# Nanobody substitutions against a gliding motility-associated domain

The nanobody covers a patch of strands and neighbouring loops where aromatic and aliphatic side chains lie among charged ones. This surface belongs to the target, a gliding motility-associated C-terminal domain-containing protein from Flavobacteriaceae.

Target sequence, possibly a single domain: DNDGIPDYLDTDETVTIYNEFTPNGDGDNDTFYIEFIERYPNNNLEIYNRWGNLIYSKKGYDNTFKGVSNGRLNIDENSKLPVGTYFYVLDLGESGKEPLKGWLYINR

Starting nanobody: QVQLQESGGGLVQPGGSLRLSCAASGDISSIVFIGWYRQSPGKQRELVATIFDLGGAEHVYSVKGRFTISRENAKNAWYLQMNSLKPEDTGVYYCHARLLRRLESWGQGTQVTVSS

The two are predicted to dock like this:
């Protein structure tokens, strides 16, 4: 049931970000889920590891991140990311709205 | 844009301490993380430590336990506390910011010299 923060508790939130997921292929919580992200087609999502390396980037994020890097230089594009803590930055693409930032926990 | 200004470098004896400061101005909300790098003469610039906008710090193995990156609450300033300094820590230390949209900003650097 609870797989993140309930959306009705966040009165200032434009989306609801579920900041933990388990990309182990069992069909449950296999993606980084952001509820209502489809309302912001010009969004931009970036995810960094704890050293500041960009490990995932997607314009128009659509709930498809399964813990596999698509970063540009130092990571095999098909490599599964290790269990651990990552930092996300989500720009919704709306004038006057600051980016949403937070920790993302990948478990398996 | 974000402008970064380092300070706090100097000459110190081995075993001593220094505290470097990085002051940021401009579009502070665009900062994703701050890092400290250092460059010895003839070598490439190397990462020393990072800290994200919401906290969470990492230090490279060679400085872990001796250096601490931090940020000052309520100000646009970040610090690198350097204890138990060794001659191999000598170099120019740079503050670095990763910004939204894959942009970056660098300070001008501050010299740290560890010598008896």
């Amino acid at each position: 049931d609870n797989d993140g923060i309930p959306d009705y508790l966040d009165t200032d939130e434009t989306v609801t970000i579920y900041n933990e997921f388990t990309p182990n292929g069992d069909g449950d919580n296999d993606t980084f889920y952001i509820e209502f992200i489809e309302r912001y087609p010009n969004n931009n999502l970036e995810i960094y590891n704890r050293w500041g390396n960009l490990i995932y980037s997607k314009k128009g994020y659509d709930n498809t991140f399964k813990g596999v890097s698509n970063g540009r230089l130092n990571i095999d594009e098909n490599s599964k990311l290790p269990v651990g803590t990552y930092f996300y930055v989500l720009d919704l693409g709306e004038s006057g709205k600051e980016p949403l930032k937070g920790w993302l926990y990948i478990n398996r | 844009q974000v402008q970064l200004q380092e300070s706090g470098g100097g000459l110190v004896q081995p075993g001593g301490s220094l505290r470097l400061s990085c002051a940021a101005s401009g579009d502070i909300s665009s900062i994703v993380f701050i890092g400290w790098y250092r460059q010895s003469p003839g070598k490439q610039r190397e990462l020393v430590a990072t800290i994200f906008d919401l906290g969470g710090a990492e230090h490279v193995y060679s400085v872990k336990g001796r250096f601490t990156i931090s940020r000052e609450n309520a100000k646009n300033a970040w610090y690198l506390q350097m204890n138990s300094l060794k001659p191999e820590d000598t170099g120019v230390y740079y503050c670095h910011a990763r910004l939204l949209r894959r942009l970056e900003s660098w300070g001008q650097g501050t010299q740290v010299t560890v010598s008896s």

Numbering is sequential along each chain and follows no antibody scheme. All structures and binding outcomes here are predictions, with no affinity measurements behind them. Each round alters the baseline, meaning the best design so far, and every substitution is in the binder.

1. In the binder's CDR2, F52 lies against target Y48, R50, F87 and W103, G55 grazes target W103, and E58 touches target W51 and forms a salt bridge with R50. What does F52Y+G55D+E58P do? Predicted binding is much weaker. No reliable pose emerges, and the effects of the three substitutions cannot be separated here.

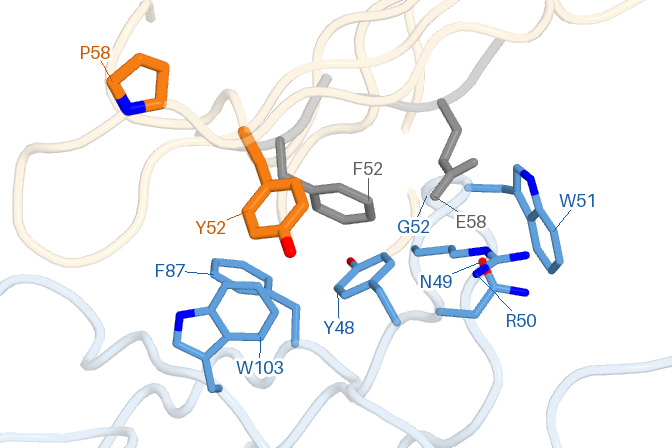
F52Y and E58P near target Y48, R50, W51, F87 and W103, with old side chains gray, new ones orange and target residues blue. Each close-up shows one of several predicted models, with close polar atoms joined by dashes; the text follows the consensus of the predictions, so the two can differ.

2. Binder S29, in CDR1, touches target E98 and makes a backbone hydrogen bond to target K101. How does S29Y fare? Predicted affinity decreases sharply, and the binder cannot be placed with confidence. A rigid aromatic ring may be hard to accommodate here.

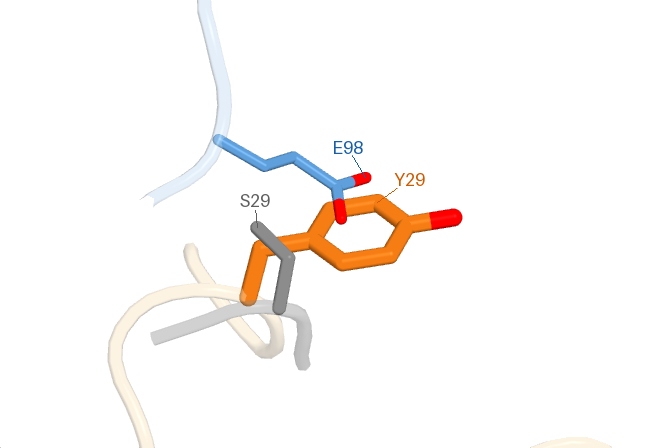
S29Y beside target E98.

3. What happens with F52Y alone, which adds a hydroxyl to the ring lying against target Y48, R50, F87 and W103? Predicted binding is far weaker, with no dependable pose. The largely aromatic site may bury the hydroxyl without offering it a hydrogen-bond partner.

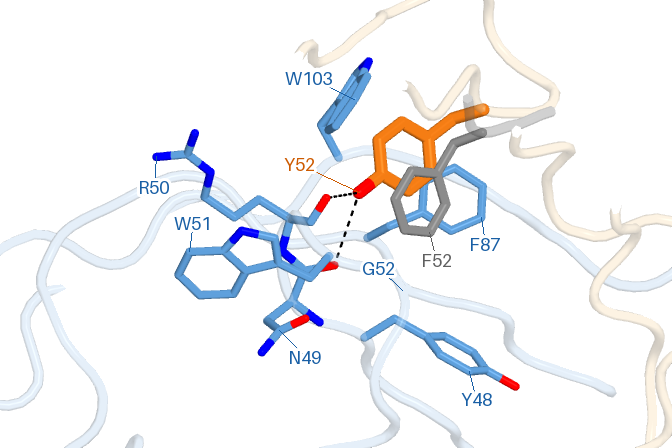
F52Y among target Y48, R50, F87 and W103.

4. Next to binder F52 and its aromatic site, D53 forms a salt bridge with target K101, and binder L54 rests on target F87 and K101. What follows from F52L+D53E+L54Y? The result is a large decrease in predicted affinity. The negative charge is conserved while both neighbours change shape, but without a trustworthy pose the cause stays open.

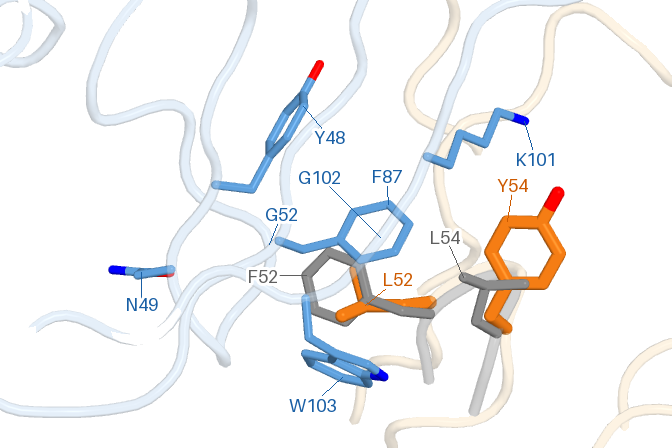
F52L and L54Y with target Y48, F87, K101 and W103.

5. How does L54Y do by itself, replacing the binder leucine that meets target F87 and K101? Predicted binding is much weaker, and no convincing pose is found. A compact aliphatic side chain may suit this spot better than a longer ring with a polar tip.

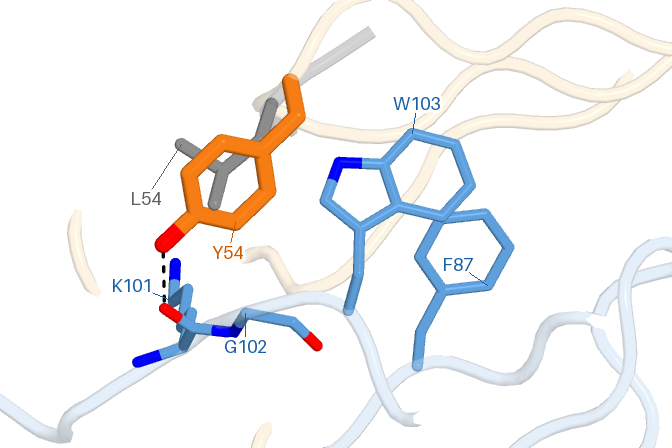
L54Y near target F87, K101, G102 and W103.

6. What does S29K do to a binder whose serine touches target E98 and shares a backbone hydrogen bond with target K101? Predicted affinity is essentially unchanged, so the starting design remains the baseline. The lysine keeps the backbone bond but loses the E98 contact and forms no salt bridge. Its flexibility may let it move aside where tyrosine could not.

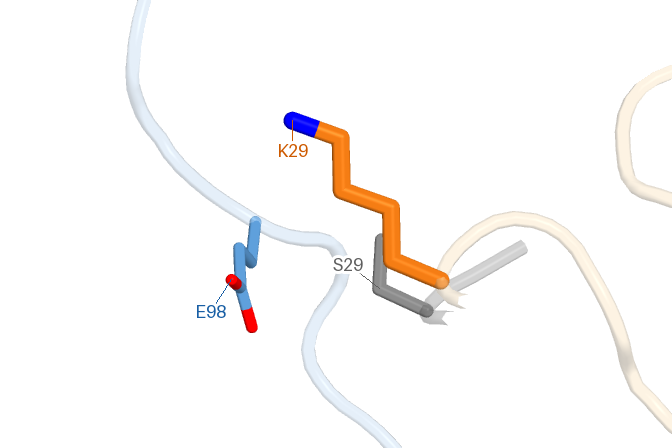
S29K beside target E98.

7. Binder E58 lies against target R50 and W51 and pairs with the arginine's charge. What is the effect of E58Y? Predicted affinity decreases, and the pose is uncertain. Tyrosine cannot supply the salt bridge, which is a plausible reason for the loss.

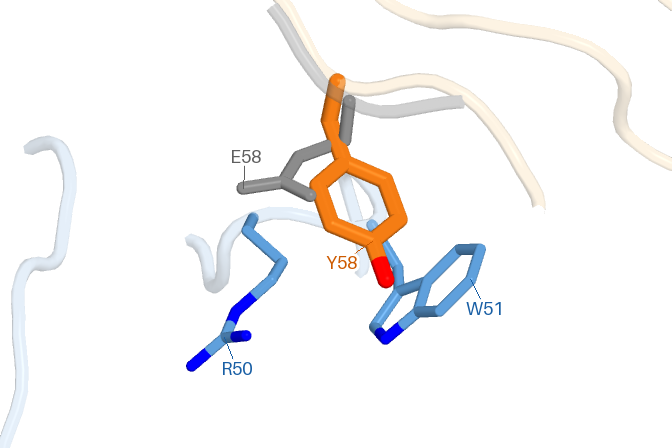
E58Y with target R50 and W51.

8. In CDR3, binder R98 leans on target Y48. How does R98M compare? Predicted binding is stronger, and this design becomes the baseline. Methionine keeps the Y48 contact, probably offering the ring a nonpolar partner without the cost of partly burying a charge. Elsewhere, binder R102 gains contact with target E46 and loses its hydrogen bond to target S57, while binder V32 leaves target Y48.

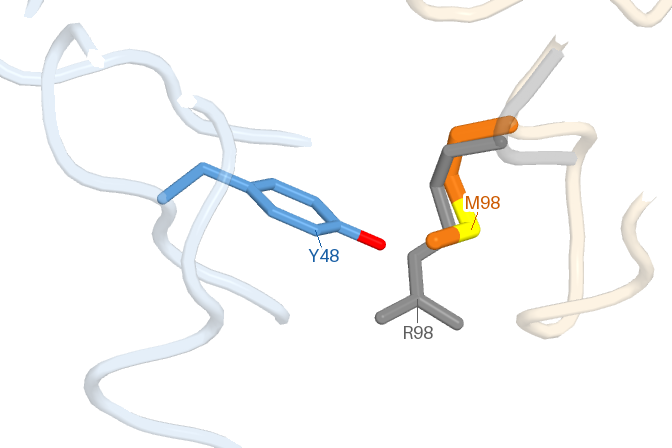
R98M against target Y48.

9. Binder D53 pairs with target K101, while in CDR3 L100 now touches target P99 and R102 touches target E46 and L54. What comes of D53I+L100F+R102Q? Predicted affinity increases, and all three join the baseline. I53 packs against target K101 in place of the salt bridge, F100 spreads over target N44, E46, V89 and D91, and Q102 hydrogen-bonds to target E46 while still touching target L54. The broader packing and new bond may both help, but other contacts shift too, and no single substitution can be credited.

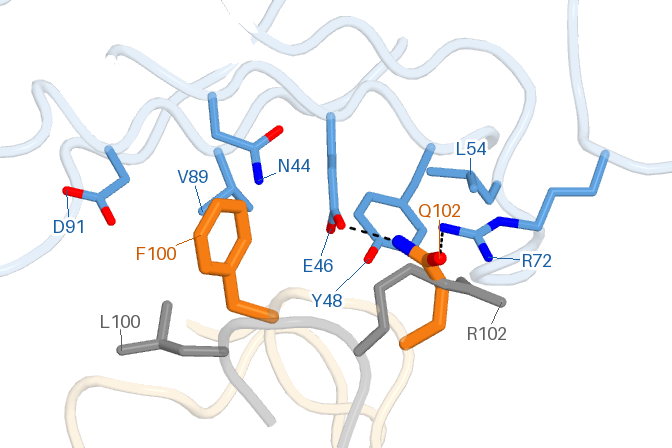
L100F and R102Q with target N44, E46, L54, V89 and D91.

10. Binder T50, in CDR2, sits against target W51. What does T50L bring? Predicted binding is stronger, so T50L is carried forward. Leucine also meets W51, and its larger nonpolar surface probably suits the indole ring better. Nearby packing rearranges: among other shifts, binder F52 regains target Y48 and R50, while binder I53 loses target K101.

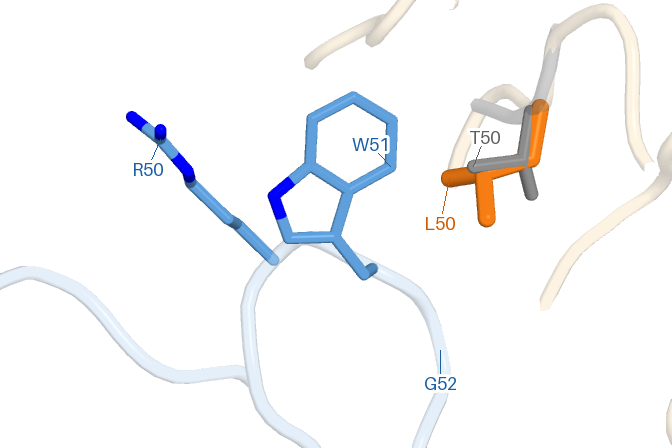
T50L near target R50, W51 and G52.

11. Binder Q102 hydrogen-bonds to target E46 and touches target L54. How does the design respond to Q102P? Predicted affinity decreases steeply, with no reliable pose. Proline cannot donate that hydrogen bond, and its constrained backbone may also distort CDR3.

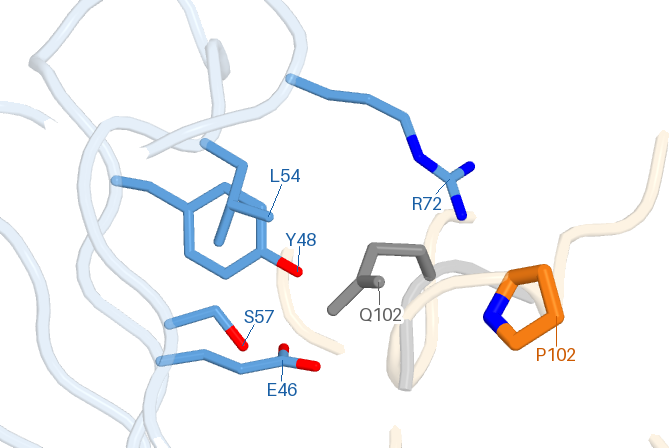
Q102P laid onto the earlier design's pose, near target E46, Y48 and L54.

12. Binder F33, in CDR1, covers target Y48 and G52, binder L54 meets target F87 and K101, and binder M98 touches target Y48. What about F33V+L54W+M98Q? Predicted binding is far weaker, and the complex cannot be modelled confidently. Losing a ring at 33, adding bulk at 54 or adding polarity at 98 could each contribute.

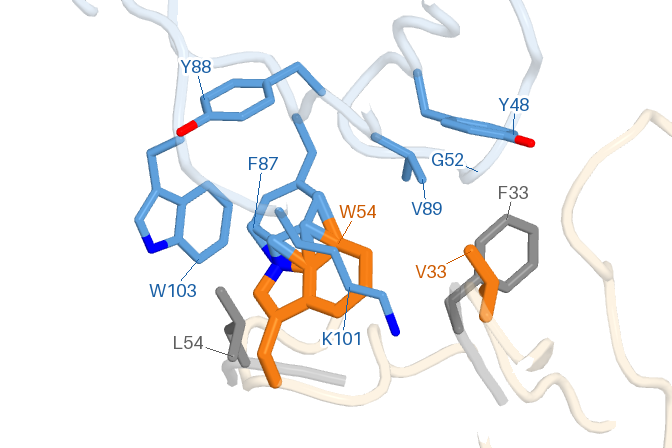
L54W and F33V with target Y48, G52, F87 and K101.

13. What does F33A do alone, replacing the ring that lies over target Y48 and G52? Predicted affinity decreases greatly. Alanine makes no consistent target contact, and although binder M98 reaches target G52, binder Q102 loses its hydrogen bond to target E46. The ring probably fills space beside the target glycine that a methyl group leaves empty.

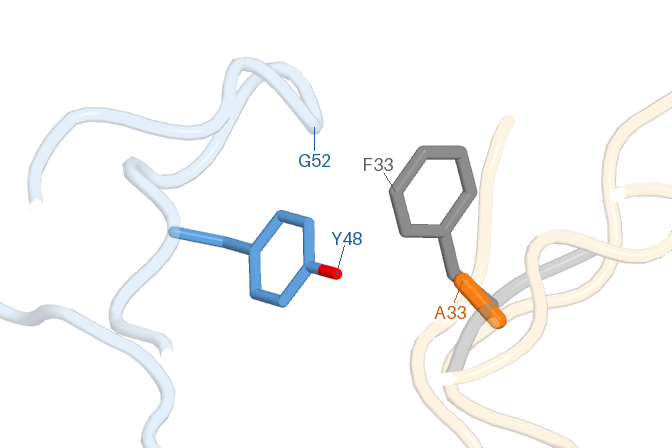
F33A beside target Y48 and G52.

14. Binder L54 rests on target F87 and K101; in CDR3, L99 brushes target Y48, and R101 has a salt bridge to target D91 and a backbone hydrogen bond to target E46. Where does L54Y+L99F+R101K lead? Predicted binding is weaker. Y54 adds target G102 and W103 to its contacts, so tyrosine can fit in this setting, and F99 still only brushes Y48. Binder K101 keeps the backbone bond but lacks the salt bridge, and binder E58 loses its bridge to target R50. These losses may outweigh the gains, which include binder H59 on target W103 and binder Y61 on target W51.

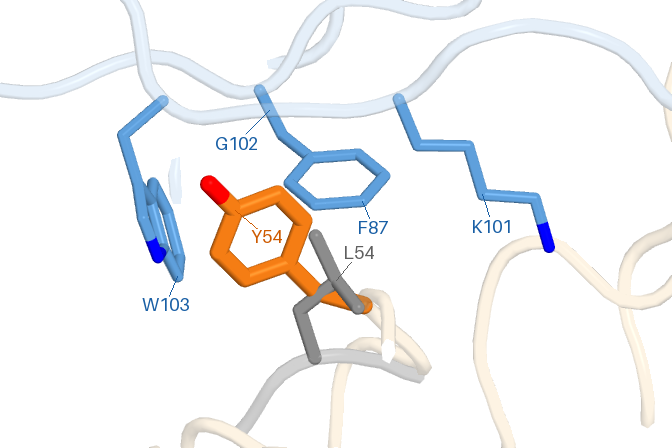
L54Y with target F87, K101, G102 and W103.

15. In the baseline, binder F52 contacts target Y48, R50, F87 and W103. How does F52L turn out? There is a large decrease in predicted affinity, and no dependable pose. Taken with F52Y, this suggests that the site needs both the flat shape and the nonpolar edge of phenylalanine.

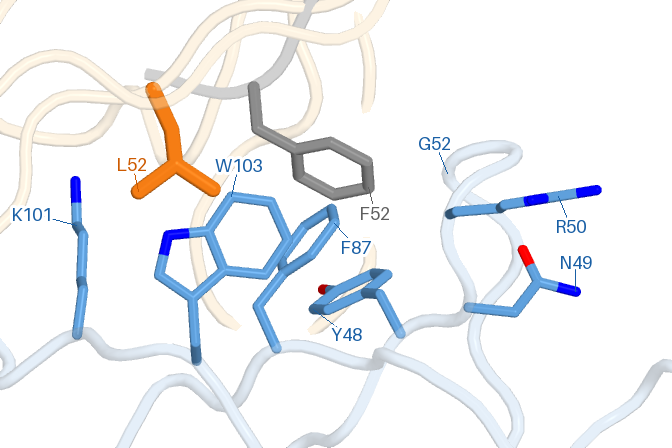
F52L among target Y48, R50, F87 and W103.

16. Binder I31, in CDR1, makes a backbone hydrogen bond to target K101. What is the result of I31P? Predicted binding is weaker. Proline keeps that bond, but binder S29 loses its hold on target E98 and K101, and binder V32 leaves target F87. Proline probably reshapes the loop, and new hydrogen bonds from binder S30 and I53 to target K101 apparently do not compensate.

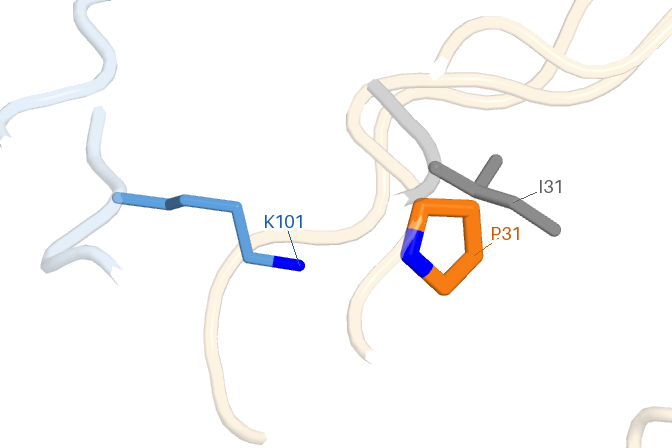
I31P beside target K101.

17. Binder F33 covers target Y48 and G52, L50 meets target W51, and F100 spans target N44, E46, V89 and D91. How does F33L+L50T+F100S perform? Predicted affinity decreases sharply. L33 retains only target G52, T50 and S100 make just glancing contacts, and binder Q102 loses its bond to target E46. Thinner packing at all three sites is the likely cause, though their shares are unknown.

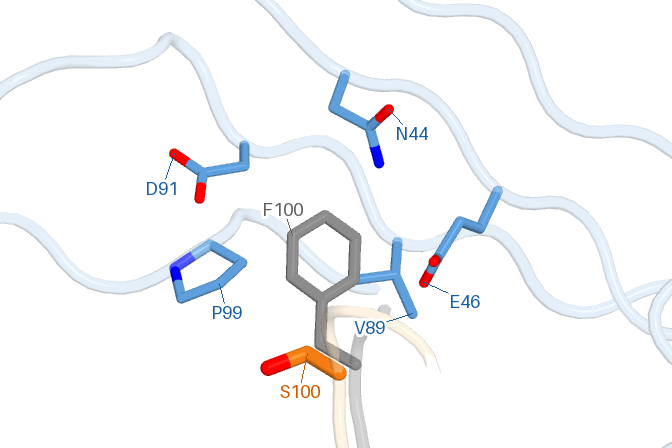
F100S near target N44, E46, V89, D91 and P99.

The best design overall is the baseline from round 10, carrying T50L+D53I+R98M+L100F+R102Q. Its predicted binding is much stronger than that of the starting nanobody, and its interface is modelled with confidence.

Final sequence: QVQLQESGGGLVQPGGSLRLSCAASGDISSIVFIGWYRQSPGKQRELVALIFILGGAEHVYSVKGRFTISRENAKNAWYLQMNSLKPEDTGVYYCHAMLFRQLESWGQGTQVTVSS

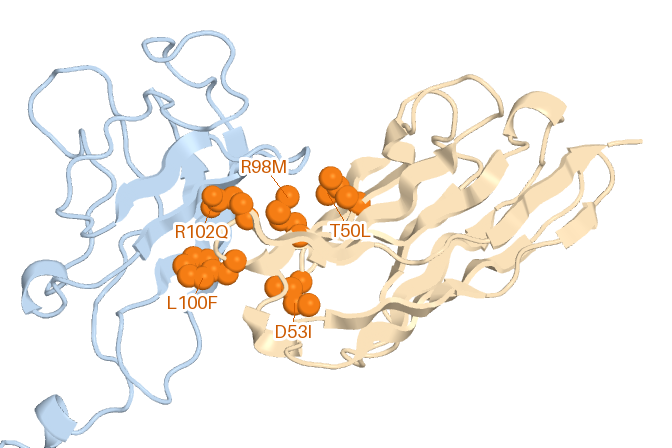
The whole final complex, with the target pale blue, the binder pale orange and side chains that differ from the start as orange spheres.

The predictions favor a binder that covers the target's aromatic residues with closely fitted nonpolar side chains. Phenylalanine is preferred at binder position 52, against target Y48, R50, F87 and W103, and at 33, over target Y48 and G52. Methionine at 98 suits target Y48, and leucine at 50 suits target W51, which the binder's framework L47 also touches. Binder V32 and L54 add aliphatic packing around target F87. Binder F100, across the target's strands, and Q102, bonded to target E46, are supported as a group with I53.

Around this core, the predictions favor keeping the salt bridges from binder E58 to target R50 and from binder R101 to target D91, along with the backbone hydrogen bonds from binder S29 and I31 to target K101. They disfavor tyrosine or leucine at binder position 52, a small side chain at 33, proline at 31 or 102, and tyrosine at 29, 54 or 58.